# Shaping a minibinder against L-rhamnose mutarotase

The starting design was a helical minibinder of 68 residues, modelled against L-rhamnose mutarotase.

Target sequence: METPQTGYQVKTYNVPVKRYCQTLDLRDSPELIAEYRKRHSQAEVWPEILAGIHEVGILEMEIYILGTRLFMIVEAPVDFDWDTAMARLNTLPRQQEWEEYMSILQQAAPGMSSAEKWRPMERMFHLYNT

Starting binder sequence: GLTREERIERMRPAVVANPSMPIDEALAAIEEALPELRRIGEDHERVRFQIRLLRAFRVYLRRQRAAQ

Modelled complex:
Amino acid sequence: METPQTGYQVKTYNVPVKRYCQTLDLRDSPELIAEYRKRHSQAEVWPEILAGIHEVGILEMEIYILGTRLFMIVEAPVDFDWDTAMARLNTLPRQQEWEEYMSILQQAAPGMSSAEKWRPMERMFHLYNT
Amino acid sequence: GLTREERIERMRPAVVANPSMPIDEALAAIEEALPELRRIGEDHERVRFQIRLLRAFRVYLRRQRAAQ
Repeated sequence: METPQTGYQVKTYNVPVKRYCQTLDLRDSPELIAEYRKRHSQAEVWPEILAGIHEVGILEMEIYILGTRLFMIVEAPVDFDWDTAMARLNTLPRQQEWEEYMSILQQAAPGMSSAEKWRPMERMFHLYNT
Repeated sequence: GLTREERIERMRPAVVANPSMPIDEALAAIEEALPELRRIGEDHERVRFQIRLLRAFRVYLRRQRAAQ
């Protein structure tokens, strides 16, 4: 099924915001990909996961998919520290349980943690410098 | 023993703890876990979630084994 071109409305905030962009591959299986989509649907995502994301100060999280490749955008205030926030998130209710189950669906090198599974992406182009 | 809610909260099939285990061991662990999950009760959302996850992973693993 081809996905139509879609623009997604973006929230605005009363504070300066920065973005973290990361990528991760799913295991190459239609069934596991379908399960990943279901786990992130509004009906099935665990409320504790959403609460933890808000608790650590994340303003927005979007995950995009093409084939097996995921692209995640996280928006946060400019004073947000990723490593501190992720370490705290890992201590919140059900977060470790969630990450263990997600690891079934995700392709990762042996010995990598969940934080290491999502690979940071370099911004290669920024319009405002032109 | 444990209440149903405690068994659900503590449920951690071996394959979830180590999804990189050898394929035949992972498949065996799935086959051991599924009857226990059904005994706990599919009327609970967390049990249904684990069953769906393990069934999907079993399909993936069987395909990987067949490709060896």

Binder helix 3 lay across a largely helical site. Its F49, L53, F57 and Y60 covered a strip running from target W46 and Y101 past I104 to L32 and R27, while its R46, R52 and R63 formed salt bridges with target E97, E35 and E31, respectively. From helix 1, binder R12, V16 and P19 reached target E100, Y101 and I104.

All structures and binding effects described here were computed, and only experiments could confirm them. Each variant was built on and compared with the reference, the best design up to that point.

## 1. A56F + F57Y

This variant was predicted to bind much more weakly, and it had no reliable pose. In helix 3 of the reference, A56 grazed target E31 and L32, and F57 rested against target R27, L32 and I104. A ring at 56 may have lacked room, or the added hydroxyl at 57 may have suited its greasy surroundings poorly.

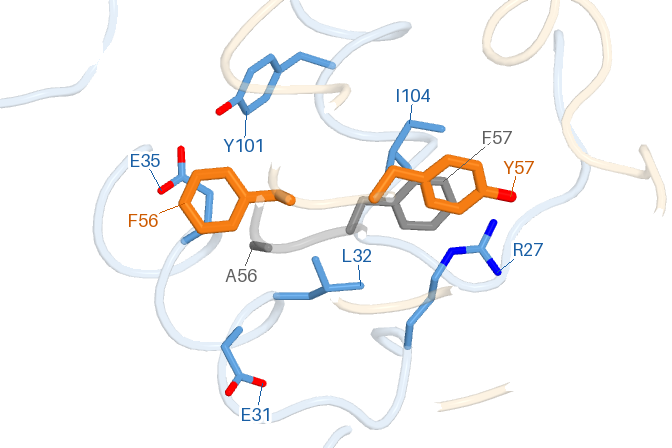
A56F and F57Y near target R27, E31, L32, E35, Y101 and I104, with old side chains gray, new ones orange and target residues blue. The close-ups each come from a single predicted structure, whose polar contacts are dashed; only those that persist from model to model count as bonds in the text.

## 2. P19S + L53F + R63I

Predicted binding was far weaker here too, with no dependable placement of the binder. L53, midway along helix 3, had nestled against target Y101, I104 and L105, where a rigid ring might not fit. The other changes removed the proline touching target I104 and the arginine paired with target E31, so the cause remained open.

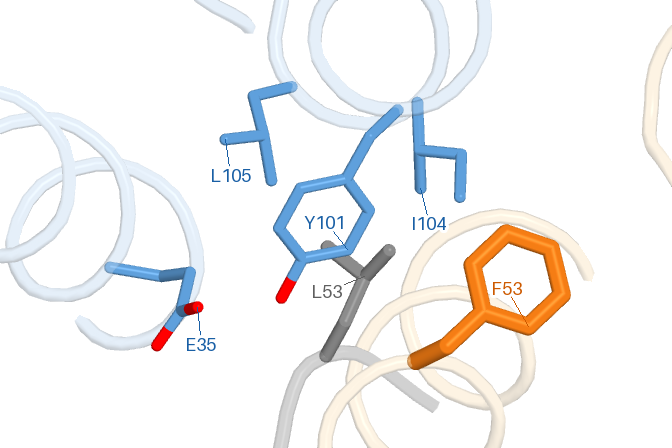
L53F beside target E35, Y101, I104 and L105.

## 3. S20D + R46E

Together, these changes were predicted to tighten binding. In helix 1, S20 had made no lasting contact, whereas D20 formed a salt bridge with target R27. In helix 3, the charge reversal at 46 exchanged partners: arginine had paired with target E97 beside the like-charged R94, and glutamate paired with R94 beside E97. Either new bridge could have helped. This variant became the reference.

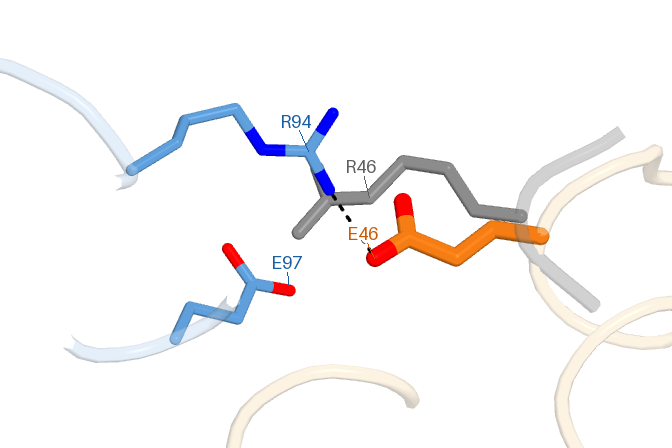
R46E with target R94 and E97.

## 4. V16I + Q50M + R62E

The variant was expected to bind more tightly. In helix 3, M50 gave up the glutamine's hydrogen bond to target Y101 but still lay against it, plausibly a good use of a flexible, nonpolar side chain. In helix 1, I16 kept the valine's contacts with target E100 and Y101, though not I104. Position 62 had no steady partner before or after.

Elsewhere, binder R12 switched its salt bridge from target E100 to E97, and binder D20 lost its bridge to R27. No one change could be credited, and all three entered the reference.

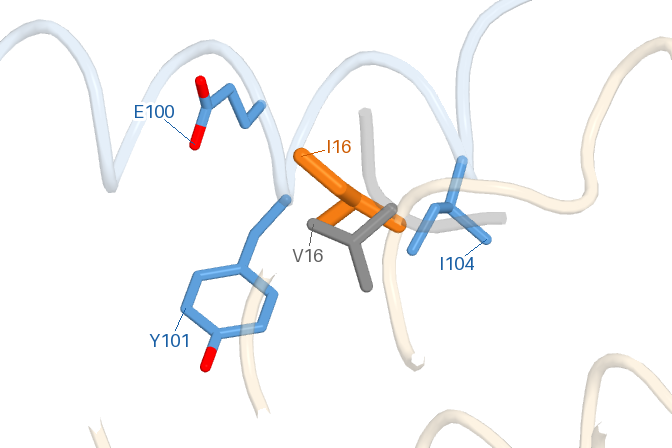
V16I next to target E100, Y101 and I104.

## 5. D20E + A56I

A large loss of predicted affinity followed. Position 20 only skimmed the target with either acid. In helix 3, A56 had sat against target E31, and isoleucine also reached L32 and E35, while binder E45 lost the salt bridge it had made with target R39. Like the earlier phenylalanine, the bulkier side chain may have pushed the helix out of its preferred position.

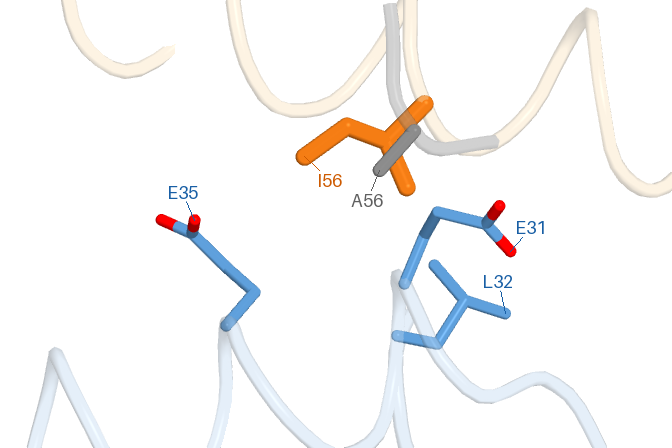
A56I facing target E31, L32 and E35.

## 6. I16K + E45Q + R52L

This combination was predicted to bind far more weakly and gave no trustworthy pose. In helix 3, R52 had bridged target E35 and E44, and E45 had paired with target R39. Neutral replacements could supply none of those salt bridges. Lysine at 16 also put a charge where isoleucine had met target E100 and Y101.

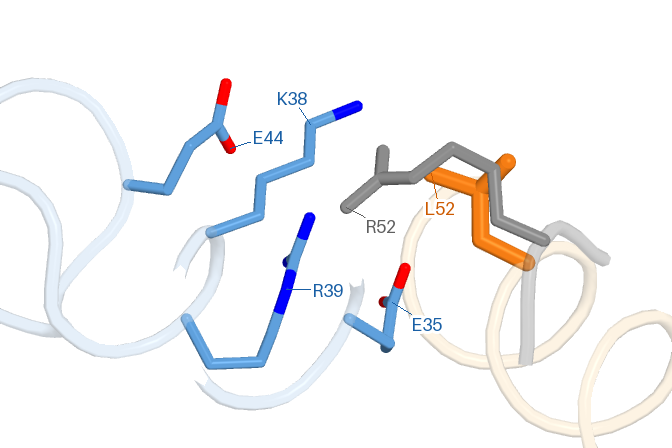
R52L among target E35, K38, R39 and E44.

## 7. E46Y + F49D

Predicted binding was essentially unchanged, and the reference was kept. Y46, in helix 3, gave up the glutamate's salt bridge to target R94 and hydrogen bond to Y101. One turn along, F49 had leaned on target R39 and Y101, whereas D49 formed a salt bridge with R39 and hydrogen bonds with W46 and, through backbone, Y101. These polar gains, along with the restored bridge from binder D20 to target R27, may have offset the losses.

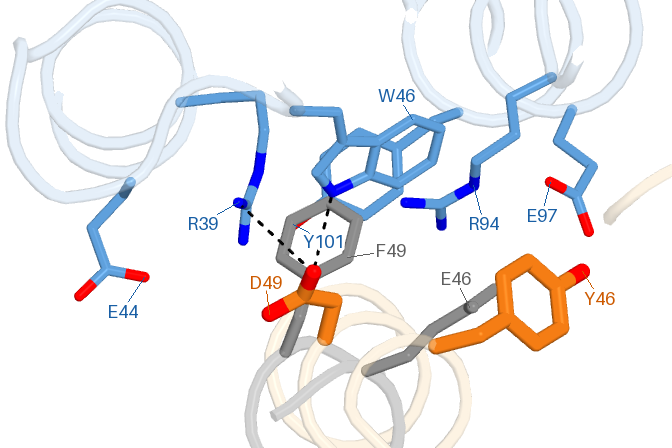
E46Y and F49D with target R39, E44, W46, R94, E97 and Y101.

## 8. R12L + M50W + V59Y

The modelled affinity fell sharply, and no convincing pose emerged. R12, in helix 1, had lain against target Y101 and paired with E97, a charge interaction leucine could not make. In helix 3, tryptophan might have crowded target Y101, while tyrosine replaced a valine that had scarcely reached target E31. Their effects could not be separated.

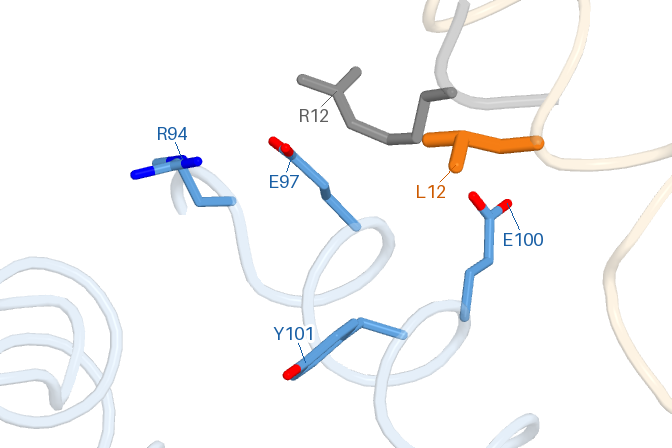
R12L near target R94, E97, E100 and Y101.

## 9. R52Q + F57W

These helix 3 changes were predicted to weaken binding greatly. Q52 hydrogen-bonded to target K38 and R39, relieving the arginine's charge repulsion with them but forfeiting its bridges to E35 and E44. W57 still met target R27 and L32 but lost I104. The bridges may have been worth more than the relief, or the larger ring may have fitted poorly.

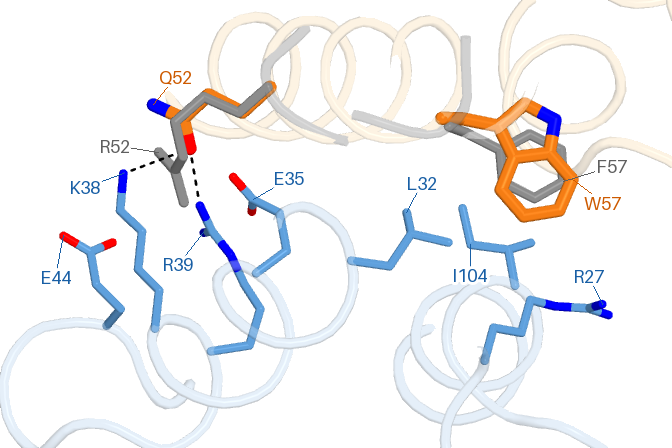
R52Q and F57W with target R27, L32, E35, K38, R39, E44 and I104.

## 10. F57D + R63W

Much weaker binding was predicted, and the binder's position became uncertain. Aspartate at 57 might seem a partner for target R27, but it could not cover the nonpolar L32 and I104 as phenylalanine had. Farther along helix 3, tryptophan removed the charge that had paired with target E31.

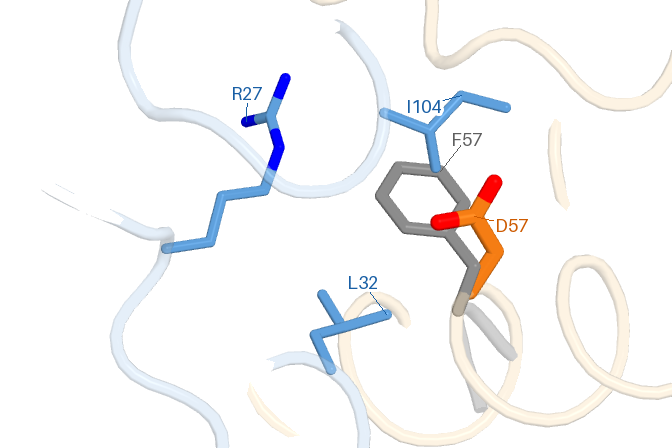
F57D, laid onto the reference pose, near target R27, L32 and I104.

## 11. R12N + F57Y

This pair was expected to bind far less tightly. N12 hydrogen-bonded to target E100 in place of the arginine's salt bridge to E97. Helix 1 appeared to shift, as binder P13 and A14 gained contacts while V15, I16 and P19 lost some. Y57 kept the same target neighbors as phenylalanine, so the contacts pointed toward position 12, although a cost from the hydroxyl remained possible.

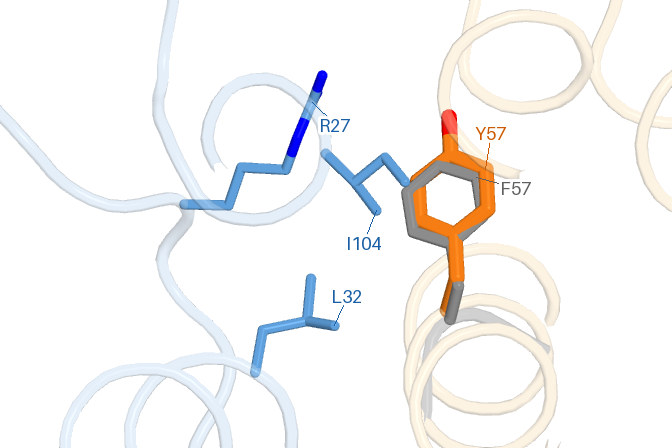
F57Y against target R27, L32 and I104.

## 12. E46Y + R52K

The variant was predicted to bind much more weakly. Y46 lost the bridge to target R94 but hydrogen-bonded to E97 and Y101. K52 lost both of the arginine's salt bridges while remaining near the like-charged target K38. Since E46Y had been tolerated in variant 7, albeit with F49D, lysine was the likelier cause. Arginine's longer reach and broad charged tip probably let it span target E35 and E44.

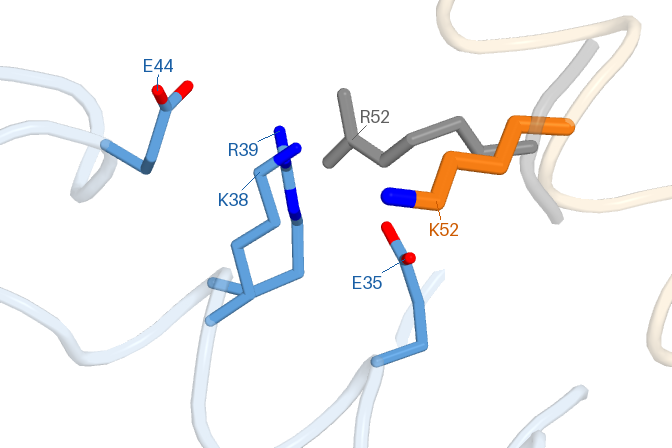
R52K beside target E35, K38, R39 and E44.

## 13. F49Y + R63K

Two conservative changes in helix 3 gave weaker predicted binding. K63 preserved the salt bridge with target E31. Y49 gained a hydrogen bond to target R39 but lost contact with Y101, and binder E45 no longer paired with R39. The new hydrogen bond may have come at the expense of better interactions.

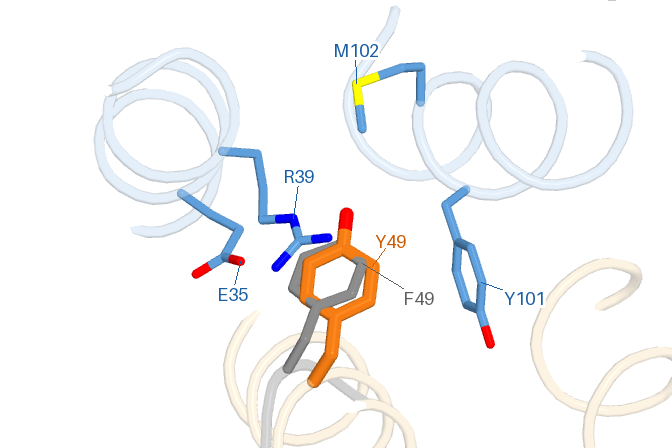
F49Y with target E35, R39, Y101 and M102.

## 14. R52K + L53F + F57Y

Predicted affinity dropped steeply, and no pose could be assigned with confidence. Each change preserved the general chemistry of its residue but altered its shape. Helix 3 probably needed a close fit here, where R52 had reached target E35 and E44, and L53 and F57 had flanked target I104.

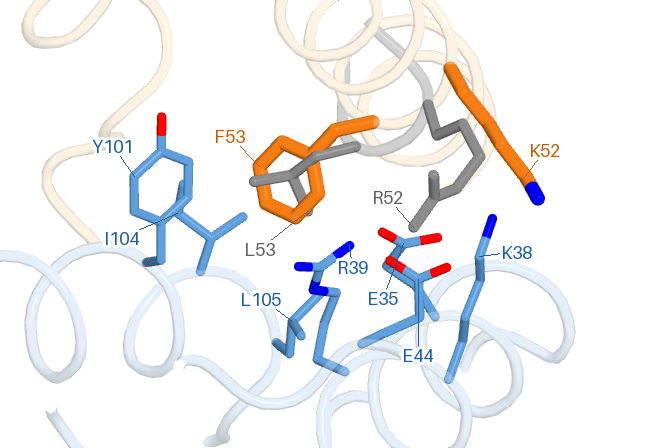
R52K and L53F with target E35, K38, R39, E44, Y101, I104 and L105.

## 15. E45A + V59H

This variant was predicted to bind more weakly. In helix 3, A45 made no sustained contact, shedding both the glutamate's bridge to target R39 and its repulsion with target E44. H59 hydrogen-bonded to target E31, which valine had only brushed. That gain apparently did not repay the lost bridge.

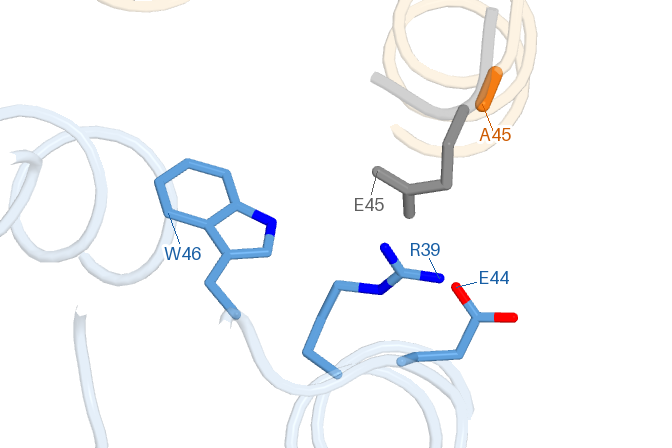
E45A near target R39, E44 and W46.

## 16. E46R + F49M + V59E

The computed affinity stayed about level, so the reference stood. In helix 3, R46 paired with target E97 instead of R94, and binder R12 returned to target E100. M49 kept the phenylalanine's contacts and added target W46, while E59 sat near the like-charged target E31. Position 46 thus seemed able to use either charge, with an opposite partner available for each.

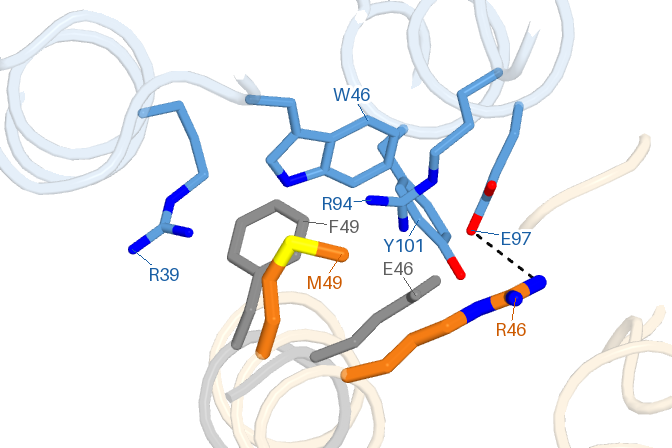
E46R and F49M with target R39, W46, R94, E97 and Y101.

## 17. P13A + P19K

Replacing these helix 1 prolines was predicted to make the binder hold more tightly. Position 13 had no steady target contact in either form. K19 kept the proline's contact with target I104 and extended to S103 without forming a salt bridge, while binder V15 lost touch with target Y101. The longer side chain may have covered more surface, or removing prolines may have steadied the helix. Both changes were carried forward.

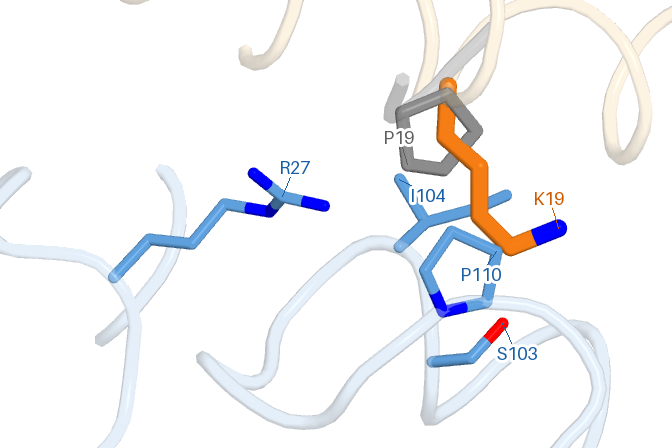
P19K beside target R27, S103, I104 and P110.

## What the target wants from a binder

Variant 17 was the best design overall. It carried P13A + V16I + P19K + S20D + R46E + Q50M + R62E and was predicted, with a confident interface, to bind much more tightly than the starting design.

Final binder sequence: GLTREERIERMRAAVIANKDMPIDEALAAIEEALPELRRIGEDHEEVRFMIRLLRAFRVYLERQRAAQ

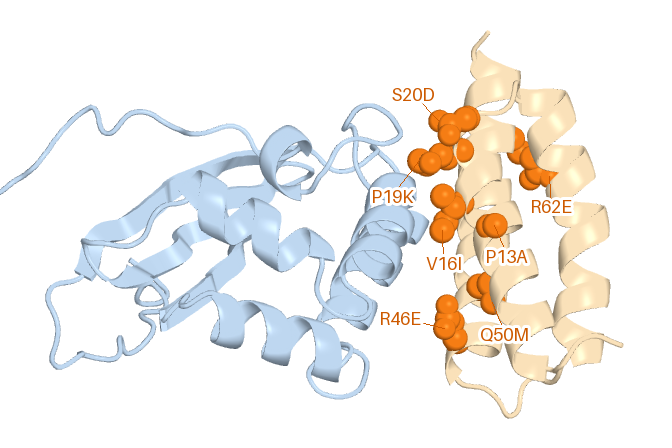
The final complex, with the target pale blue, the binder pale orange and side chains that differ from the start as orange spheres.

Because changes always came in groups, the preferences of single positions are inferences. The predictions favored a closely fitted nonpolar core on binder helix 3: leucine at 53 against target Y101, I104 and L105, phenylalanine at 57 against L32 and I104, and a small alanine at 56. Methionine at 50 lay on target Y101, and Y60, never varied, covered target R27, S29 and L32. On helix 1, isoleucine at 16 and lysine at 19 extended the interface over target E100, S103 and I104.

Around this core, the predictions favored well-placed charges: binder R52 for target E35 and E44, R12 for E97 or E100, E45 for R39, and a positive residue at 63 for E31. Positions 46 and 49 were more permissive. Arginine or tyrosine at 46, and methionine or aspartate at 49, appeared in combinations that held predicted affinity, although the variant with tyrosine at 49 did not.

The predictions argued against adding bulk at 53 or 56, replacing F57, removing the charge at 12 or 45, and exchanging R52 even for lysine. At this site, a new contact was no guarantee of tighter predicted binding, especially when it displaced an existing salt bridge.